# Shaping a nanobody against Cas6/Cmx6

How does a binder grip a surface where greasy side chains lie among charged groups and backbone atoms that need hydrogen-bond partners? It has to cover the former without stranding the latter away from water. That is the problem posed by a site, built mostly of strands, on the type I-MYXAN CRISPR-associated protein Cas6/Cmx6 from unclassified Betaproteobacteria.

Target sequence: MTVGAAADSEYVDLAFALTGEPLPHDHSLALWDALVQAAPALAEDDSLAVLPVRAASAGEGRLVLQRHSRLLLRLAATQVDALLALCGRQIEIAGARVSLGDAKTRPLAHHATLYAHRVAAEQDDEAAFVRQATRDLERLGMRAEFIVGKRTLTRGPQGPLAGFSLMLADLAPRQSLALQASGLGAHRRLGFGIFVGHK

Starting nanobody: QVQLVESGGGVVQPGRSLRLSCAASGFYNHVYLLGWYRQAPGKQRELVASIKRLGGSTNYADSVKGRFTISRDNSKNTMYLQMNSLKPEDTAVYYCATKTFGSEEPFDYWGQGTQVTVSS

Structure prediction before any mutation:
């Protein structure tokens, strides 16, 4: 089993200042396409996760970027230098012009409670998803109970991708960091399976 | 989409014990919080005890602390209320309830209730 790269590497969040025009709520596919166009080397890093942009909801499916809005990429610390070329770039996300500013590395912190807004479902069926999540957590050495939340559909390159939100509690520090580094399920480049602290 | 069925109620003498069970079906994996409420005739429904589905932290009304114990068995989708040292004041219909993650209500699914009567 060759999952050693994710398990052996220290992971960080690389945070870019983000300013510009409002984004659609479902922006992850367009964001990934724009990032690859600006920095083609991103397509080579299978471990890279792209967190969905968080910003103030303006209603009607729009997100208004705030002064504190950031684009966060989660990746092995050894890969950060390759992404610094994004600093200062302008990109277009679903027709919205945005600018990436300076980047800062943020270490991951352990949290006893972790939450993923969506984890990609192999089958769009909650019972199947529960079995999938259980299997995937066991592969990380975790026998954890979880809460399954809202089902969502998100734009994907070959049509809609189904996902479910997922929360885990009472994680030991090693479990917390491992889950944040590896995530769960496919499409981490499209904002799936990325765990953050909750509460 | 969570259905709740209570059992274990009955008539007992003061100082005795009862154990209530609440079997959940449907989307138990969505459940964030489980609780027991009670309502005596002519009184408002009151929270007796609650327990988080994950982690198991509990909360109790002052009137039952030390006498009642809430627990749950996530492998059986079941919540329990162990009621010791029962008093006539505990006489009420007991309801189990759940809160699903993301709900705006304190509790959003309820059972039909089970009667507990404590009398000589």
């Amino acid at each position: 089993m060759t999952v050693g790269a994710a398990a052996d590497s220290e992971y960080v969040d690389l945070a870019f200042a983000l300013t510009g025009e409002p984004l659609p709520h479902d922006h992850s596919l367009a964001l990934w396409d724009a990032l690859v166009q600006a920095a083609p080397a991103l397509a080579e890093d299978d471990s890279l996760a792209v967190l969905p942009v968080r910003a103030a909801s303006a209603g009607e499916g729009r997100l208004v970027l705030q002064r504190h809005s950031r684009l966060l990429l989660r990746l092995a610390a050894t890969q950060v230098d390759a992404l610094l070329a994004l600093c200062g770039r302008q990109i277009e996300i679903a027709g919205a012009r945005v600018s990436l500013g300076d980047a800062k590395t943020r270490p991951l912190a352990h949290h006893a409670t972790l939450y993923a807004h969506r984890v990609a479902a192999e089958q769009d069926d909650e019972a199947a998803f529960v079995r999938q999540a259980t299997r995937d957590l066991e592969r990380l050495g975790m026998r954890a109970e979880f809460i399954v939340g809202k089902r969502t559909l998100t734009r994907g390159p070959q049509g809609p991708l189904a996902g479910f939100s997922l929360m885990l509690a009472d994680l030991a520090p090693r479990q917390s960091l491992a889950l944040q580094a590896s995530g769960l399920g496919a499409h981490r480049r499209l904002g799936f399976g990325i765990f953050v602290g909750h509460k | 989409q969570v259905q709740l069925v209570e059992s274990g109620g009955g008539v007992v003498q003061p100082g005795r014990s009862l154990r209530l069970s609440c079997a959940a079906s449907g989307f138990y994996n969505h459940v964030y919080l489980l609780g027991w409420y009670r309502q005596a005739p002519g009184k408002q429904r009151e929270l007796v005890a609650s327990i988080k589905r994950l982690g198991g932290s509990t909360n109790y009304a002052d009137s039952v602390k030390g006498r009642f114990t809430i627990s749950r068995d996530n492998s059986k989708n079941t919540m329990y209320l162990q009621m010791n040292s029962l008093k006539p004041e505990d006489t009420a219909v007991y309801y189990c309830a759940t809160k699903t993650f993301g709900s705006e209500e304190p509790f959003d699914y309820w059972g039909q209730g089970t009667q507990v009567t404590v009398s000589s």

Every structure and verdict here comes from prediction, not from measurement. Residues are numbered sequentially along each chain, without an antibody scheme. Each mutant is made from, and compared with, the best design so far, called the incumbent.

## V31->Y

What does a large aromatic side chain do at this CDR1 position? The mutant scores below the starting design. Binder V31 only grazes target I147, and with tyrosine the model cannot place the nanobody reliably. The ring may lack room, and valine stays.

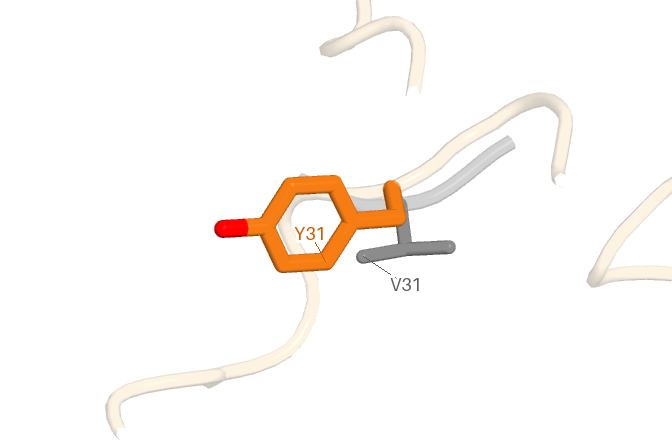
Close-up of V31->Y, with the old side chain gray and the new one orange; target residues, blue elsewhere, are too distant to appear. Only one of the repeated predictions is pictured each time, with dashes for its possible hydrogen bonds; only those that persist from model to model count as bonds in the text.

## F101->L

How does leucine compare with phenylalanine in CDR3? The modelled interface improves, and this mutant becomes the incumbent. Binder L101 keeps the ring's contacts with target Y115, I147 and M167 and adds G149, S165 and L166, suggesting that a branched hydrocarbon fits this patch better.

CDR1 also shifts. Binder N29 trades its backbone hydrogen bond with target V148 for a bond to E126, binder H30 leaves V148, and binder Y32 exchanges target I147 for H198.

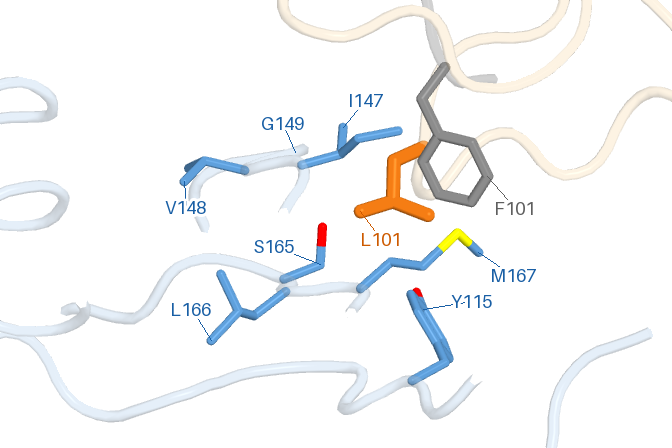
F101->L among target Y115, I147, G149, S165, L166 and M167.

## L54->K

What follows when a CDR2 leucine becomes lysine? The substitution is expected to reduce affinity and is dropped. Binder L54 rests against target E145, F146 and I147, whereas the mutant has no dependable pose. Despite the acidic neighbour, this spot seems to prefer a nonpolar side chain.

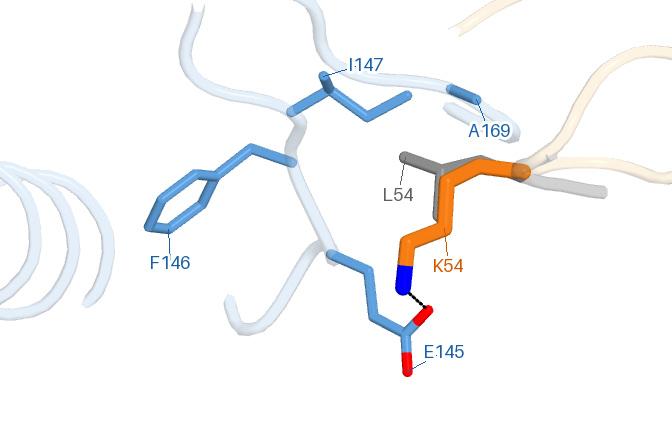
L54->K beside target E145, F146, I147 and A169.

## H30->Y/Y32->W/L54->V

How do larger CDR1 rings combine with a shorter CDR2 side chain? This mutant scores far below the incumbent. Beforehand, binder H30 hydrogen-bonds to target E126, binder Y32 touches target M167 and H198, and binder L54 covers target E145 through I147. Afterwards no convincing complex emerges, and the blame cannot be assigned to any one substitution.

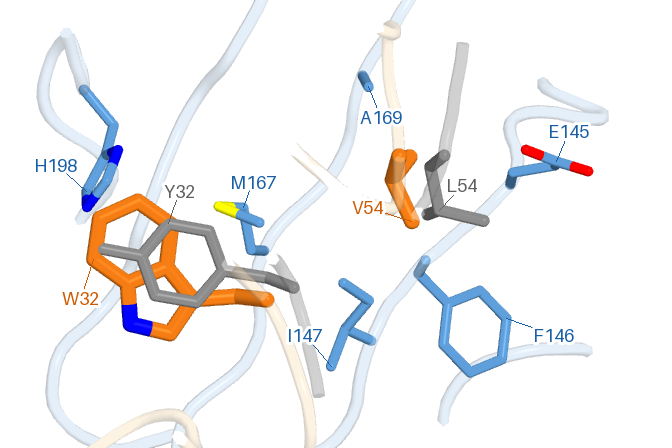
L54->V and Y32->W with target E145, F146, I147, M167, A169 and H198.

## L101->Y

What happens with tyrosine at binder position 101? The modelled interface deteriorates, so leucine remains. Y101 holds target Y115, I147 and M167 and gains a hydrogen bond to H198, but gives up G149, S165 and L166. CDR1 returns to roughly its starting contacts. The new bond apparently does not make up for a ring's poorer fit.

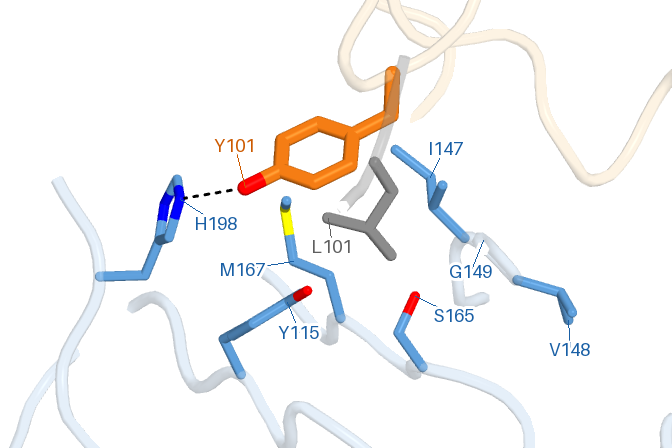
L101->Y among target Y115, I147, G149, S165, M167 and H198.

## G55->T

Does giving this CDR2 glycine a side chain matter? The mutant scores about level with the incumbent and is not kept. Threonine leans on target D170, which glycine hardly reaches, but an added contact need not bring an advantage.

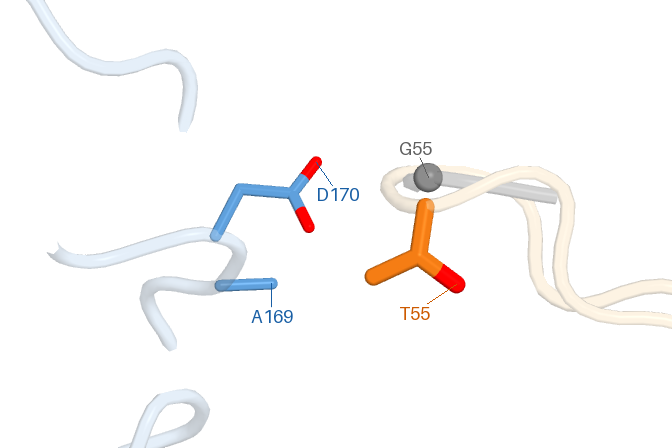
G55->T near target A169 and D170.

## Y32->H

How does a smaller ring fare at binder position 32? Predicted affinity is essentially unchanged, and tyrosine stays. Histidine still meets target M167 but loses H198, which suggests that the H198 contact contributes little.

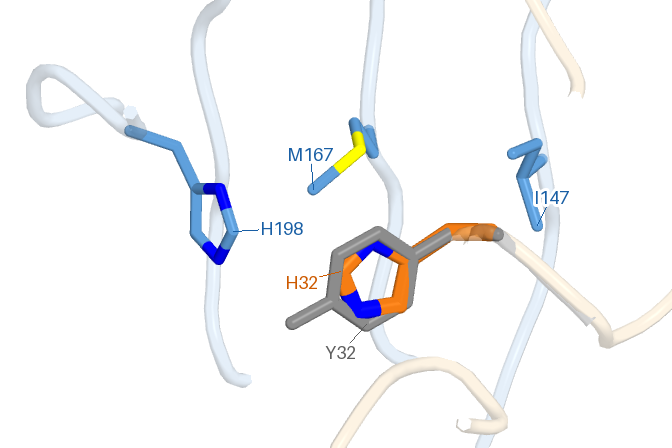
Y32->H with target I147, M167 and H198.

## G102->D

What comes of placing an acid in CDR3? By the model, this mutant is far more likely to bind, and it becomes the incumbent. Binder G102 merely brushes target Y115. Aspartate hydrogen-bonds to target Y115, S165 and the backbone of K150, and lies against K150 as well. A carboxylate suits hydroxyl and backbone amide donors, and the lysine's positive charge may help.

Meanwhile, binder L101 releases target S165 and L166. Binder N29 and H30 recover their contacts with target V148, and binder Y32 returns to target I147.

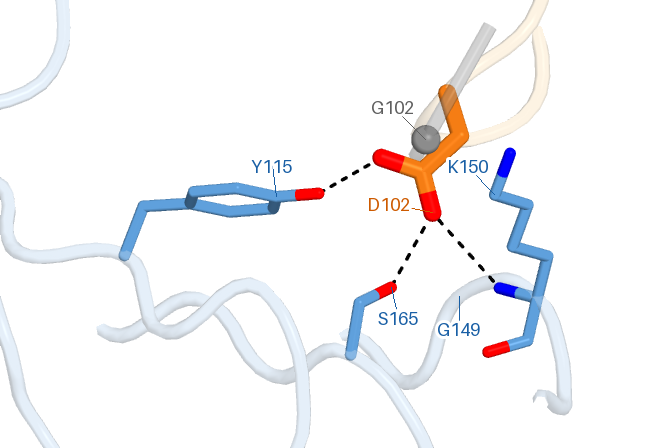
G102->D among target Y115, G149, K150 and S165.

## G55->T with D102 present

Does this substitution behave differently in the new incumbent? The modelled interface is again neither better nor worse, so glycine stays. Binder T55 meets target D170 and binder L54 now reaches target L168, without evident benefit.

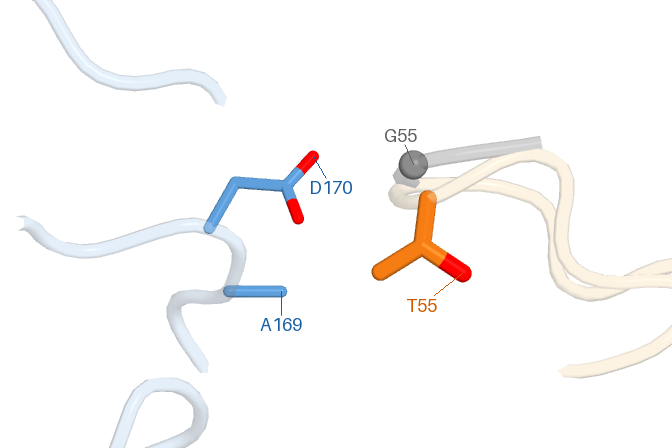
G55->T beside target A169 and D170.

## Y32->D/K52->E/S57->K

What does rearranging charge across CDR1 and CDR2 do? The mutant roughly ties with the incumbent and is set aside. Binder D32 keeps tyrosine's contact with target I147 but loses M167. Binder positions 52 and 57 make no lasting target contact before or after, which may explain their tolerance.

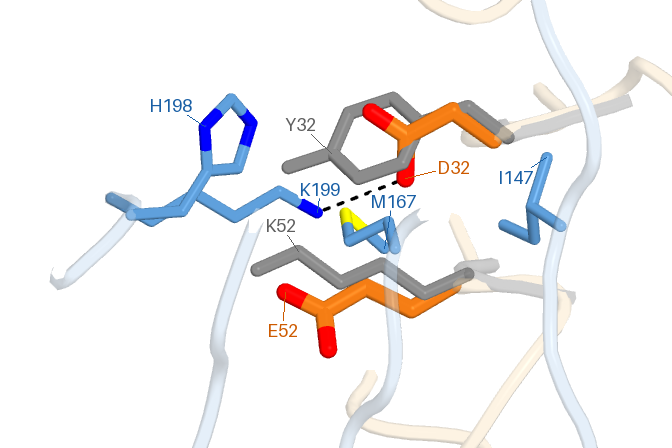
Y32->D and K52->E with target I147, M167, H198 and K199.

## L101->N

How does a polar side chain of about leucine's size perform here? The modelled interface deteriorates sharply. Binder L101 nestles against target Y115, I147, G149 and M167, while asparagine leaves the nanobody without a trustworthy placement. Burying an amide on this largely nonpolar patch probably costs hydrogen bonds to water that nothing replaces.

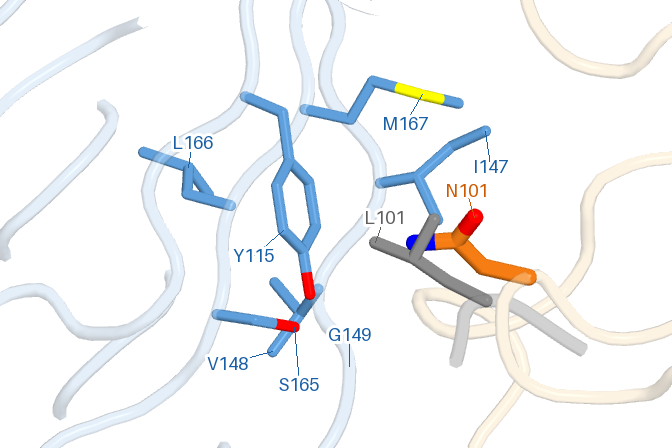
L101->N among target Y115, I147, G149 and M167.

## L54->F

What if binder position 54 stays hydrophobic but grows? The mutant scores below the incumbent. Phenylalanine touches target E145, F146, I147 and A169, just as leucine does, but neighbouring binder R53 loses its hydrogen bond to the target F146 backbone. The bulkier ring may disturb how the loop sits.

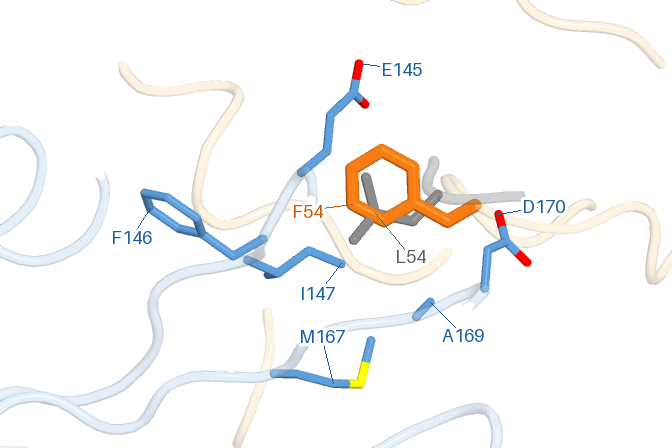
L54->F beside target E145, F146, I147 and A169.

## V31->Y/Y32->L/G55->A

What results from moving CDR1's tyrosine back a place, with leucine after it and alanine in CDR2? By the model, binding becomes far less likely. Binder position 31 still skims target I147, binder L32 retains target I147 and M167, and binder A55 loses only a faint touch on target D170. These contacts do not explain the drop. V31->Y is a suspect, given its earlier result alone, but is not isolated here.

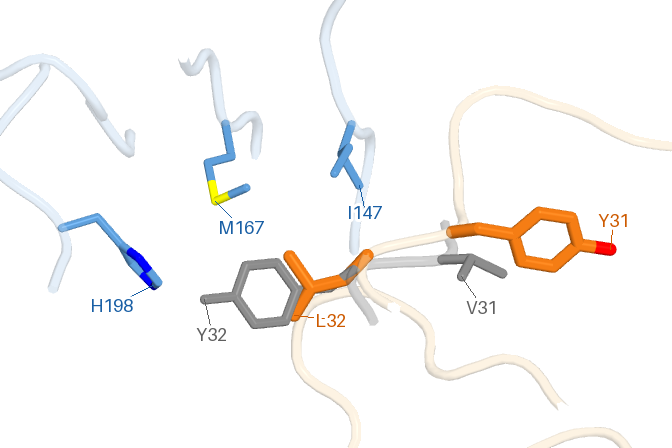
Y32->L and V31->Y with target I147, M167 and H198.

## R53->G

What is the effect of removing this CDR2 side chain? The substitution is expected to reduce affinity, and arginine stays. Binder R53 hydrogen-bonds to the target F146 backbone, whereas glycine scarcely reaches target I147. Binder Y32 also loses I147.

In exchange, binder H30 swaps its packing against target V148 for a bond to that residue's backbone, and binder L54 adds target M167 and L168. These gains apparently fall short.

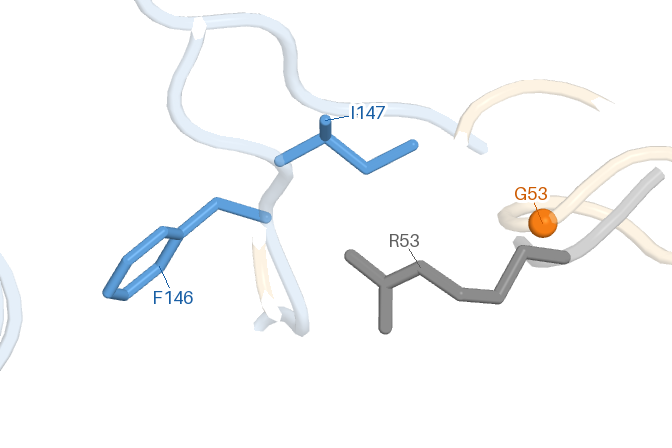
R53->G near target F146 and I147.

## N29->I/K52->E/G55->T

How does isoleucine in CDR1 combine with glutamate and threonine in CDR2? The mutant scores above the incumbent and replaces it. Binder I29 keeps the backbone-to-backbone hydrogen bond with target V148 and adds nonpolar contact there. Binder T55 meets target D170, while binder position 52 still has no steady partner. Binder H30 gains a bond to the target V148 backbone, and binder L54 extends to target M167 and L168.

I29 is a plausible contributor, since the other substitutions appear earlier in neutral mutants, but the credit belongs to the combination.

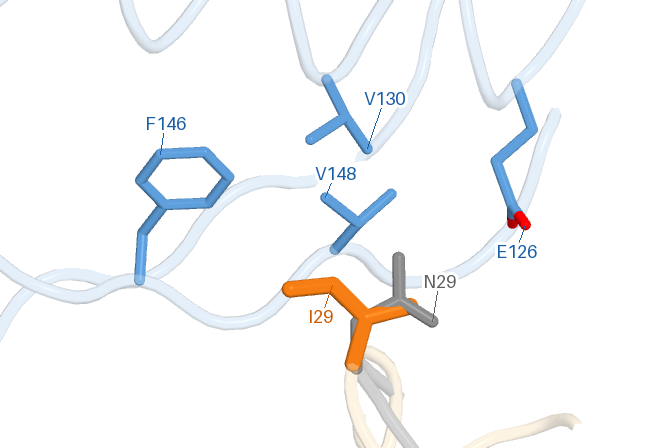
N29->I with target E126, V130, F146 and V148.

## The design carrying N29->I/K52->E/G55->T/F101->L/G102->D

This incumbent is the best design overall and scores far above the starting nanobody.

Final sequence: QVQLVESGGGVVQPGRSLRLSCAASGFYIHVYLLGWYRQAPGKQRELVASIERLTGSTNYADSVKGRFTISRDNSKNTMYLQMNSLKPEDTAVYYCATKTLDSEEPFDYWGQGTQVTVSS

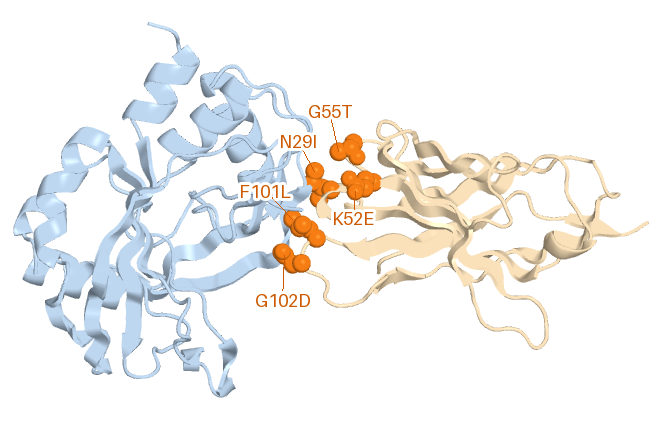
The final complex, with the target pale blue, the binder pale orange and side chains that differ from the start as orange spheres.

## What this target wants

The predictions favor aliphatic side chains around target I147 and M167, bordered by well-placed hydrogen bonds. Leucine is the best residue tried at binder positions 54 and 101. Aspartate at binder position 102, facing target Y115, S165 and K150, brings the largest predicted gain.

Along target E145 to V148, the favored design uses binder R53 and the backbone of I29 for hydrogen bonds to the target backbone. Binder H30 bonds to target V148 and E126, and binder framework residue N74 to target E145, though I29, H30 and N74 are never tested alone. Binder positions 32, 52, 55 and 57 appear more forgiving.

The models argue against aromatic rings at binder positions 54 and 101, lysine at 54, asparagine at 101, tyrosine at 31 and glycine at 53.